# Substitutions in a minibinder against a Clostridium sigma-70 family protein

The target is an RNA polymerase sigma factor of the sigma-70 family from Clostridium, possibly a single domain of it.

Target sequence: MQSSSFEKALEVELENFYNIDKYPSEYTAFNVLGMEIQIMDEKLSEILKVLPDKKRNIILLSYFMDMSDLEIGKLMNLVRSTIYRHKTSILKEIKKLYKEEAEYEEE

The starting design is a three-helix minibinder of 79 residues: SEREEEERFKKGVREFVKNKSLKEAEKYHKKYMKLDADFLKEVRRRGGANKQAVKIIFMYLNILEILDEKIEERKRELQ

Co-folded model of the target and the binder:
Amino acid sequence: MQSSSFEKALEVELENFYNIDKYPSEYTAFNVLGMEIQIMDEKLSEILKVLPDKKRNIILLSYFMDMSDLEIGKLMNLVRSTIYRHKTSILKEIKKLYKEEAEYEEE
Amino acid sequence: SEREEEERFKKGVREFVKNKSLKEAEKYHKKYMKLDADFLKEVRRRGGANKQAVKIIFMYLNILEILDEKIEERKRELQ
């Protein structure tokens, strides 16, 4: 039994993304190892600003630059499997903070 | 609500992977890793992450998390 319901939901969101007309948007620029990365989503930008530099760099390099885990590992002197675990853990943390609208967790 | 929508999405992914073997789960993990990477290239091409991009990034995270859990489960069964 295929779980096509989640694939359909993902396809709908992808279609919405690809069909968005370009609008002028404000952005926050982050500098990571001499590279500038632009984030248009204000909520994500605020979270990225308060992350420790190491966590922010891993996420920005991994998700917003076209860098493989191997390339990031070389740059940060870490093994590839460590990068995957770190970026996944950091992205989970970001998602938790992003989804919490009314209260902050002091953790 | 968005929380309910996310839980329905995760439930759908869990149902999809429920009967997958280790090999199948690893194949799908590789597939969604590539799809996630390809999507991020498009985000960069369009000038950065907007709200819709963030939503999709989290959807890929949910898929990959659940696949990781299934892979670990299957590996334990082989011990």
């Amino acid at each position: 039994m295929q779980s096509s319901s989640f694939e359909k939901a993902l396809e709908v969101e992808l279609e919405n993304f690809y069909n968005i007309d370009k609008y002028p948007s404000e952005y926050t620029a982050f500098n990571v190892l001499g590279m500038e990365i632009q984030i248009m989503d204000e909520k994500l930008s605020e979270i990225l600003k308060v992350l420790p530099d190491k966590k922010r760099n891993i996420i920005l390099l991994s998700y917003f630059m076209d860098m493989s885990d191997l390339e990031i590992g070389k740059l940060m002197n870490l093994v590839r499997s460590t990068i995957y675990r770190h970026k996944t853990s950091i992205l989970k943390e970001i998602k938790k903070l992003y989804k919490e609208e009314a209260e902050y967790e002091e953790e | 609500s968005e929380r309910e929508e996310e839980e329905r999405f995760k439930k759908g992914v869990r149902e999809f992977v429920k009967n997958k073997s280790l090999k199948e789960a690893e194949k799908y993990h590789k597939k969604y890793m590539k799809l996630d990477a390809d999507f991020l290239k498009e985000v960069r091409r369009r000038g950065g992450a907007n709200k819709q991009a963030v939503k999709i990034i989290f959807m890929y995270l949910n898929i990959l998390e659940i696949l990781d859990e299934k892979i670990e489960e299957r590996k334990r069964e082989l011990q």

The site is mostly helical. It includes a hydrophobic stretch of the target (F6, L10, L14, F17, Y18) with acidic E7 and E13 alongside, loop residues M40 and D41, aromatic Y63 and F64, and a lysine-rich helix carrying Y84, L91, K92, K95 and Y98.

All structures and outcomes here are computed predictions, untested by experiment. Each candidate is built on and compared with the baseline, the best design so far. Substitutions always refer to the binder.

## Y32M, F39T, R46G and V54A

This candidate is predicted to bind far less strongly. In the baseline, Y32 hydrogen-bonds to target E7, F39 covers target L14 and F17, R46 bonds to the backbone of target F17 and Y18, and V54 meets target D41, L44 and Y98. Every replacement is smaller, and no reliable complex emerges. Cumulative loss of packing is a plausible cause.

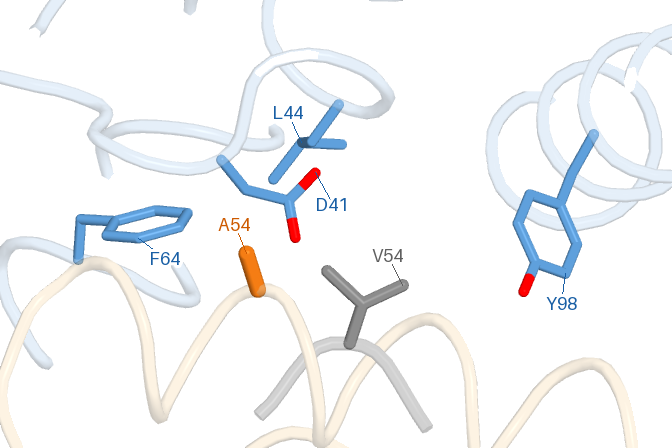
V54A near target D41, L44, F64 and Y98, with the old side chain gray, the new one orange and target residues blue. Throughout, dashed lines are the polar contacts of just the one model drawn; the text follows the consensus of the predictions, so the two can differ.

## H29V, Y32Q, R44L and K51W

The candidate shows sharply reduced predicted binding. The substitutions remove the groups behind H29's hydrogen bond to target Y84, Y32's packing against target F6 and R44's salt bridge to target D66, while adding bulk at peripheral position 51. Its placement is too uncertain to single out a cause.

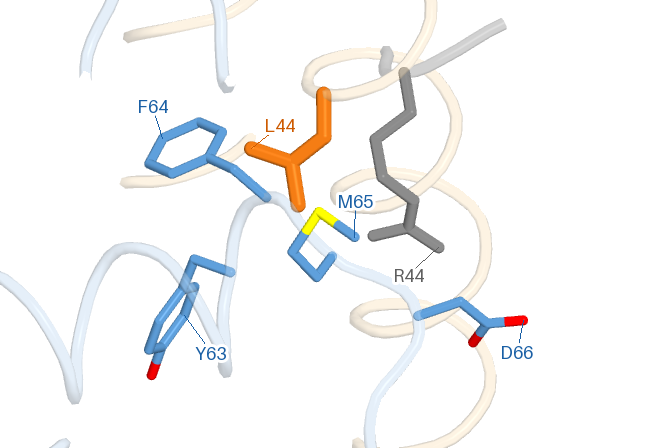
R44L, laid onto the earlier design's pose, with target Y63, F64, M65 and D66.

## Q52E

The variant's affinity is estimated to be close to the baseline's. Q52, early in helix 3, hydrogen-bonds to the side chain and backbone of target E13. Glutamate loses those bonds and brings a like charge nearby, but still lies against target F17 and I20. The bonds appear dispensable here, though the substitution is not kept.

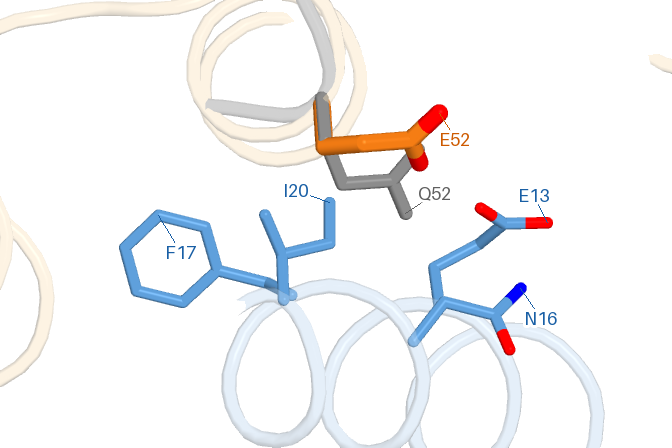
Q52E with target E13, N16, F17 and I20.

## F39M

F39M, in helix 2, is predicted to disfavor binding. Phenylalanine spans target L14 and F17, whereas methionine reaches only F17. A broad, rigid ring probably fills this hydrophobic patch better than a flexible chain, so F39 stays.

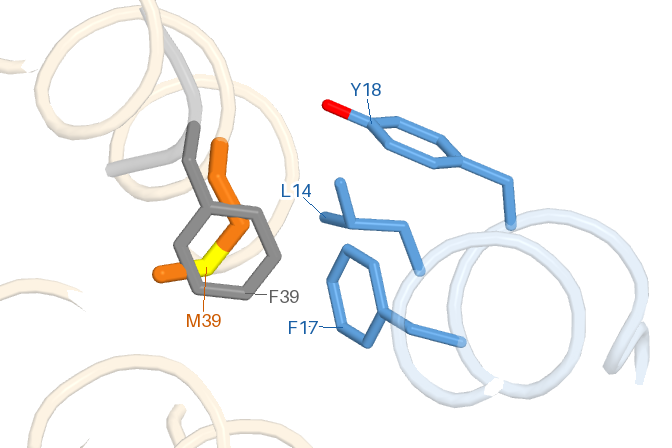
F39M with target L14, F17 and Y18.

## F16W, L40G, R46I and I57A

With these substitutions, binding is expected to be about the same. W16 still meets target F6, and I46 retains target F17 without arginine's backbone hydrogen bonds. G40 only grazes target Y63, and A57 loses target F64 and L91. New contacts, from binder D36 to target Y63 and binder V43 to target F64, may compensate. The baseline stands.

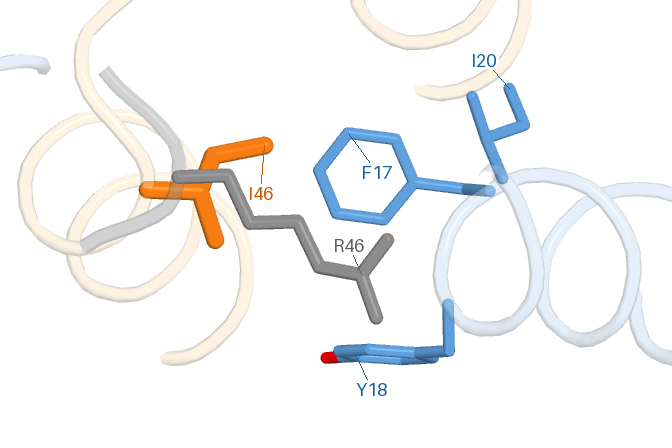
R46I with target F17, Y18 and I20.

## V54T

Let's talk about V54T, which is predicted to help binding. Valine in helix 3 sits against target D41, L44 and Y98. Threonine has nearly the same shape and keeps Y98, but its hydroxyl hydrogen-bonds to D41, while binder K51 also settles against D41. Giving that carboxylate a polar partner likely explains the gain. This becomes the baseline.

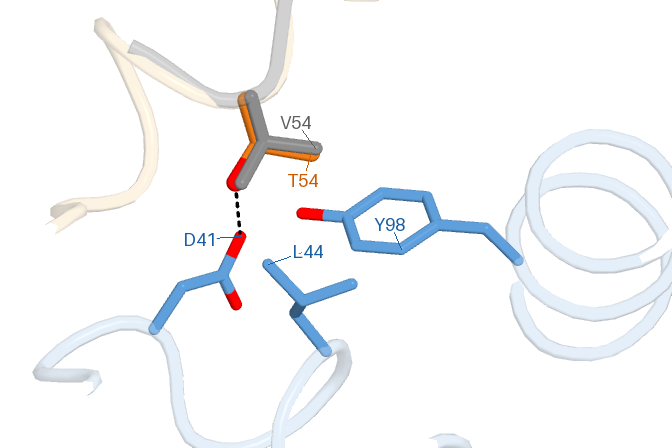
V54T with target D41, L44 and Y98.

## D36E, Q52E, I56V and E65D

This candidate is predicted to bind more strongly. D65 forms a salt bridge with target K92, where E65 only makes packing contact in the baseline. V56 keeps target E13 and L14 but gives up F17, which binder N50 now touches. E52 trades hydrogen bonds to target E13 for contact with I20, and position 36 remains marginal beside target Y63. The credit cannot be divided, and all four are carried forward.

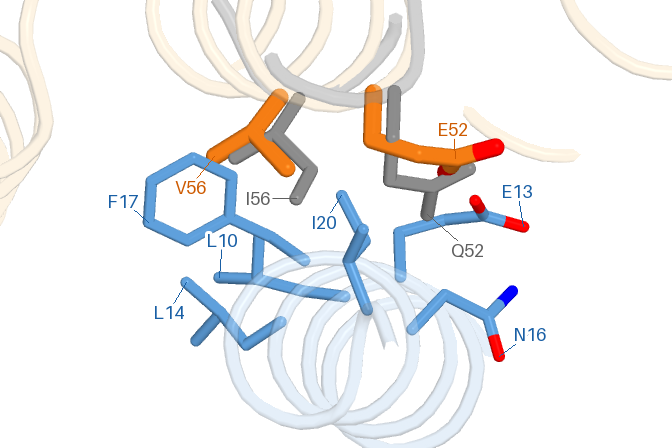
Q52E and I56V with target L10, E13, L14, N16, F17 and I20.

## K10I, K31Y, Y32F and A49L

The candidate shows reduced binding in the prediction. I10 removes a like charge near target K95, and L49 adds contact with target L44 while preserving the loop's backbone bonds to target M40 and D41. However, F32 lacks the hydroxyl that bonds to target E7, Y31 finds no steady partner, and binder I57 loses target F64. Those losses may outweigh the gains.

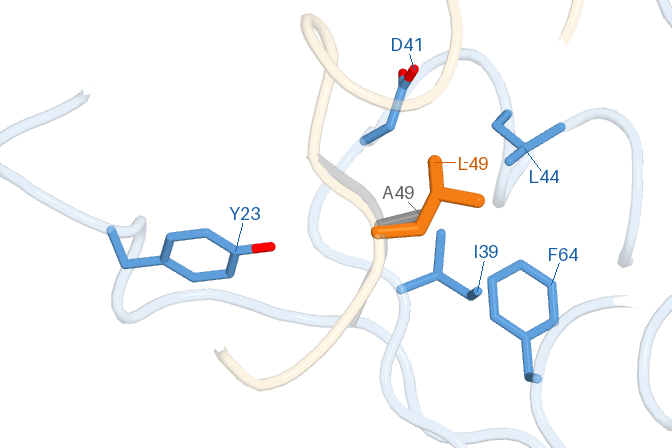
A49L with target Y23, I39, D41, L44 and F64.

## L40K, E42D, I57V and M59W

Affinity is estimated to be lower than the baseline's. K40 hydrogen-bonds to the backbone of target S62 but brings positive charge near target K87. D42 gains a bond to target Y18, V57 swaps target F64 for Y63, and W59 loses target A9. Repulsion or altered packing could be responsible; extra hydrogen bonds do not guarantee a better design.

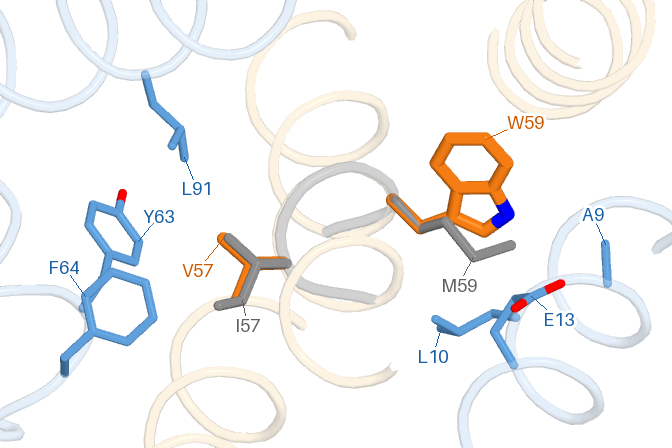
M59W and I57V with target A9, L10, E13, Y63, F64 and L91.

## V13W, R46Q, K51R and F58Y

Together these are predicted to strongly disfavor binding, and no dependable pose is found. In the baseline, V13 meets target F6, R46 lies along target F17, Y18 and Y23, K51 touches target D41, and F58 rests against target I94, K95 and Y98. Crowding from the larger rings at 13 or 58 is possible but unresolved.

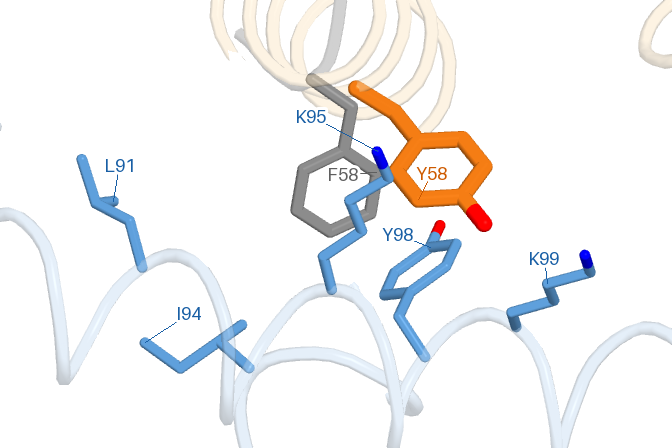
F58Y with target L91, I94, K95, Y98 and K99.

## F16M, E52N, A53N and Y60F

With this set, binding is expected to be badly compromised. M16 retains target F6, and F60 extends from target L10 to L14. N52, however, loses target F17 and I20, while N53 puts a polar amide against F17 in place of a methyl group. Binder N50 and K51 also lose contacts, suggesting a disturbed fit where helix 3 begins.

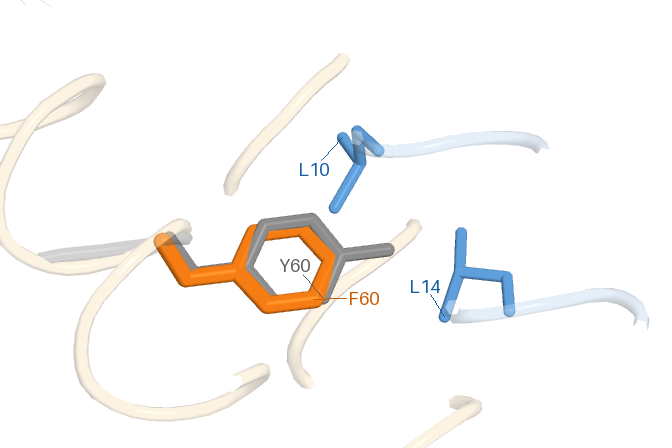
Y60F with target L10 and L14.

## F9G, G12E, L40Y and L61P

Next is a combination predicted to hurt binding severely. G9 gives up the ring that covers target F6 and A9, and P61 keeps target L91 but loses K92 and K95. Glycine and proline also tend to destabilize helices, which may compound the damage. E12 gains a hydrogen bond to target S5, and Y40 still meets target Y63.

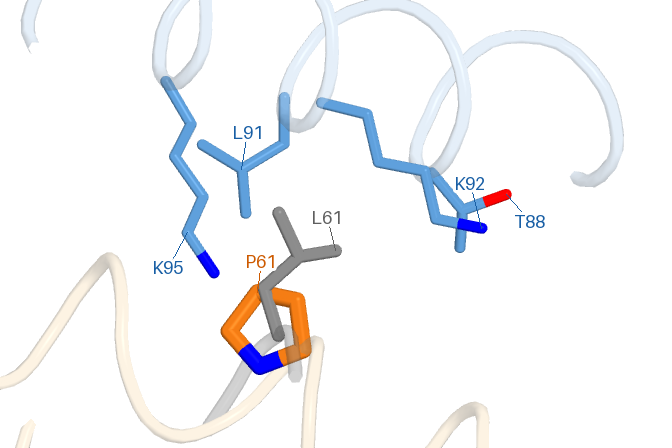
L61P with target T88, L91, K92 and K95.

## K55Y

The K55Y variant is predicted to bind about as strongly as the baseline. Lysine in helix 3 forms a salt bridge with target E13, whereas tyrosine leans against target Y98. Aromatic contact may offset the lost charge pair. With no clear gain, K55 stays.

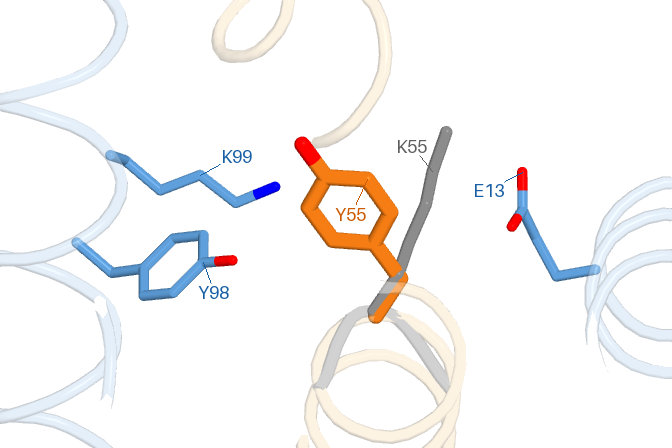
K55Y with target E13, Y98 and K99.

## V13Q

This variant shows greatly reduced predicted binding. Both valine and glutamine touch target F6 from helix 1, so the contacts do not explain the drop. A longer, polar side chain may suit this hydrophobic spot poorly, and V13 is retained.

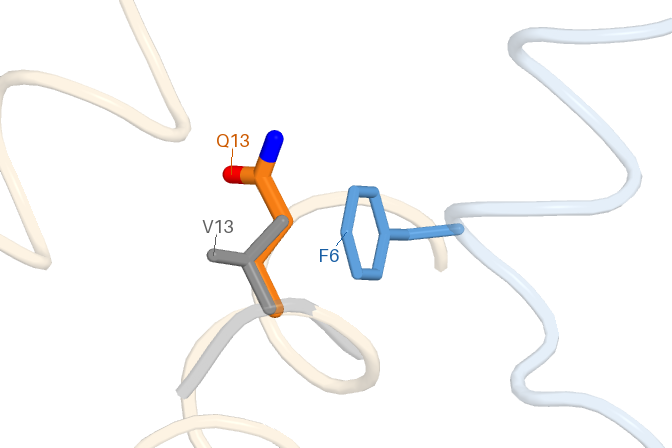
V13Q with target F6.

## E36A

The E36A variant's affinity is estimated to be far below the baseline's. Glutamate only brushes target Y63, and alanine has no steady contact. Elsewhere in helix 2, H29 loses its hydrogen bond to target Y84, and R46 loses its bonds to the backbone of target F17 and Y18. The effect may be indirect, through how this helix sits.

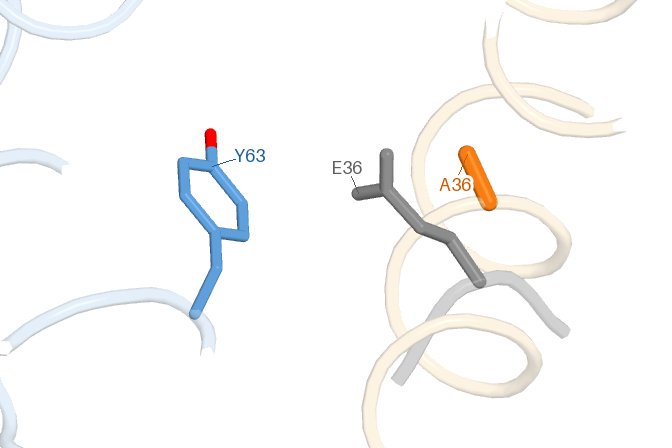
E36A with target Y63.

## E36D, E52Q, T54V and D65E

These reversions are predicted to disfavor binding heavily. Q52 regains its hydrogen bonds to target E13 and D36 still skims target Y63, but V54 cannot hydrogen-bond to target D41 and E65 lacks the salt bridge to target K92. Only I56V now differs from the start, so it cannot sustain the earlier gains alone.

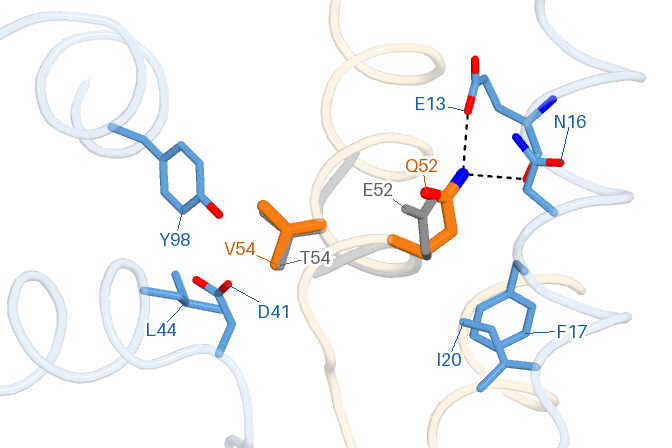
E52Q and T54V with target E13, N16, F17, I20, D41, L44 and Y98.

## F58I

With F58I, binding is expected to be compromised. Isoleucine keeps target K95 and Y98 but no longer reaches I94, and the salt bridge to K95 shifts from binder E6 to D65. The phenyl ring seems to fit this stretch of helix better, so it stays.

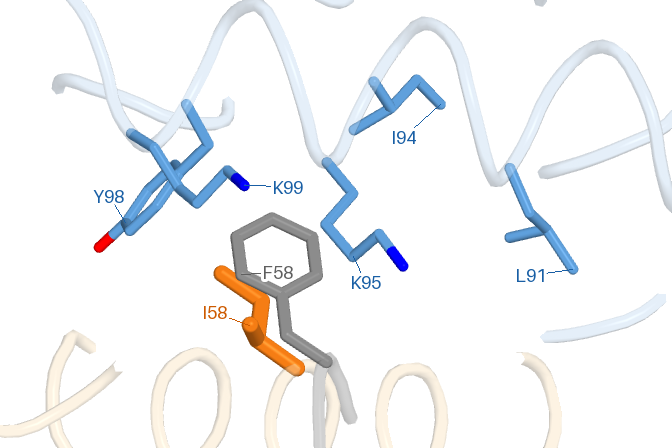
F58I with target L91, I94, K95, Y98 and K99.

## E6D

Consider E6D, which is predicted to leave binding essentially unchanged. Aspartate in helix 1 preserves the salt bridge to target K95 and the contact with K99, so either acid's length appears to serve. The baseline keeps E6.

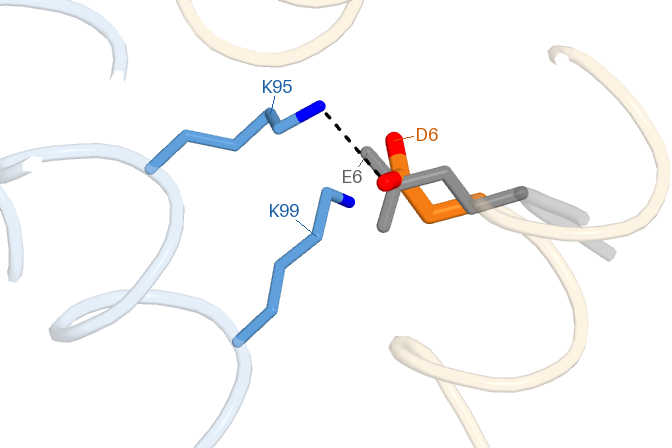
E6D with target K95 and K99.

## The resulting design

The best design carries D36E, Q52E, V54T, I56V and E65D. It is predicted to bind far better than the start, with a confidently modelled interface.

Final sequence: SEREEEERFKKGVREFVKNKSLKEAEKYHKKYMKLEADFLKEVRRRGGANKEATKVIFMYLNILDILDEKIEERKRELQ

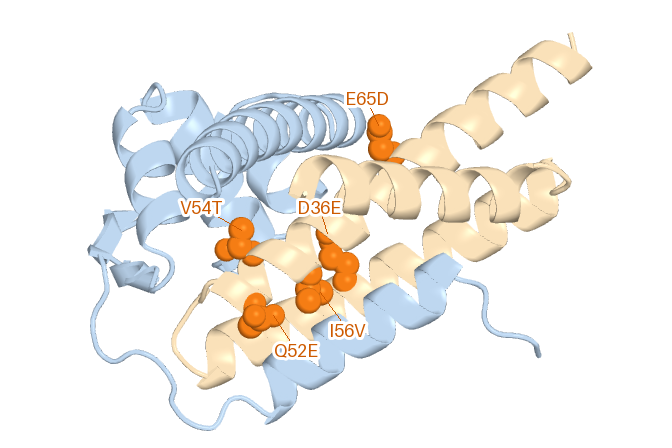
The final complex, with the target pale blue, the binder pale orange and side chains that differ from the start as orange spheres.

## What this target wants from a binder

The predictions favor hydrophobic coverage by all three helices. Single substitutions support valine at binder position 13 against target F6, phenylalanine at 39 across target L14 and F17, and phenylalanine at 58 against target I94, K95 and Y98. Binder F9, Y32, A53 and L61 also sit in the interface, though the evidence for keeping them comes from combined changes.

Among polar positions, the predictions favor threonine at binder 54 to hydrogen-bond with target D41, beside the backbone pairing made by binder A49. They also prefer glutamate to alanine at 36, despite its slight contact. Acids at binder 6 and 65 complement target K95 and K92, although D65's benefit is not isolated. There is latitude for E or D at 6, Q or E at 52, and K or Y at 55.

The predictions argue against glutamine at 13, alanine at 36, and replacing the rings at 39 and 58 with methionine and isoleucine, respectively. More tentatively, they discourage glycine at 9, proline at 61, and shrinking several packing residues around target F6 and F17 at once.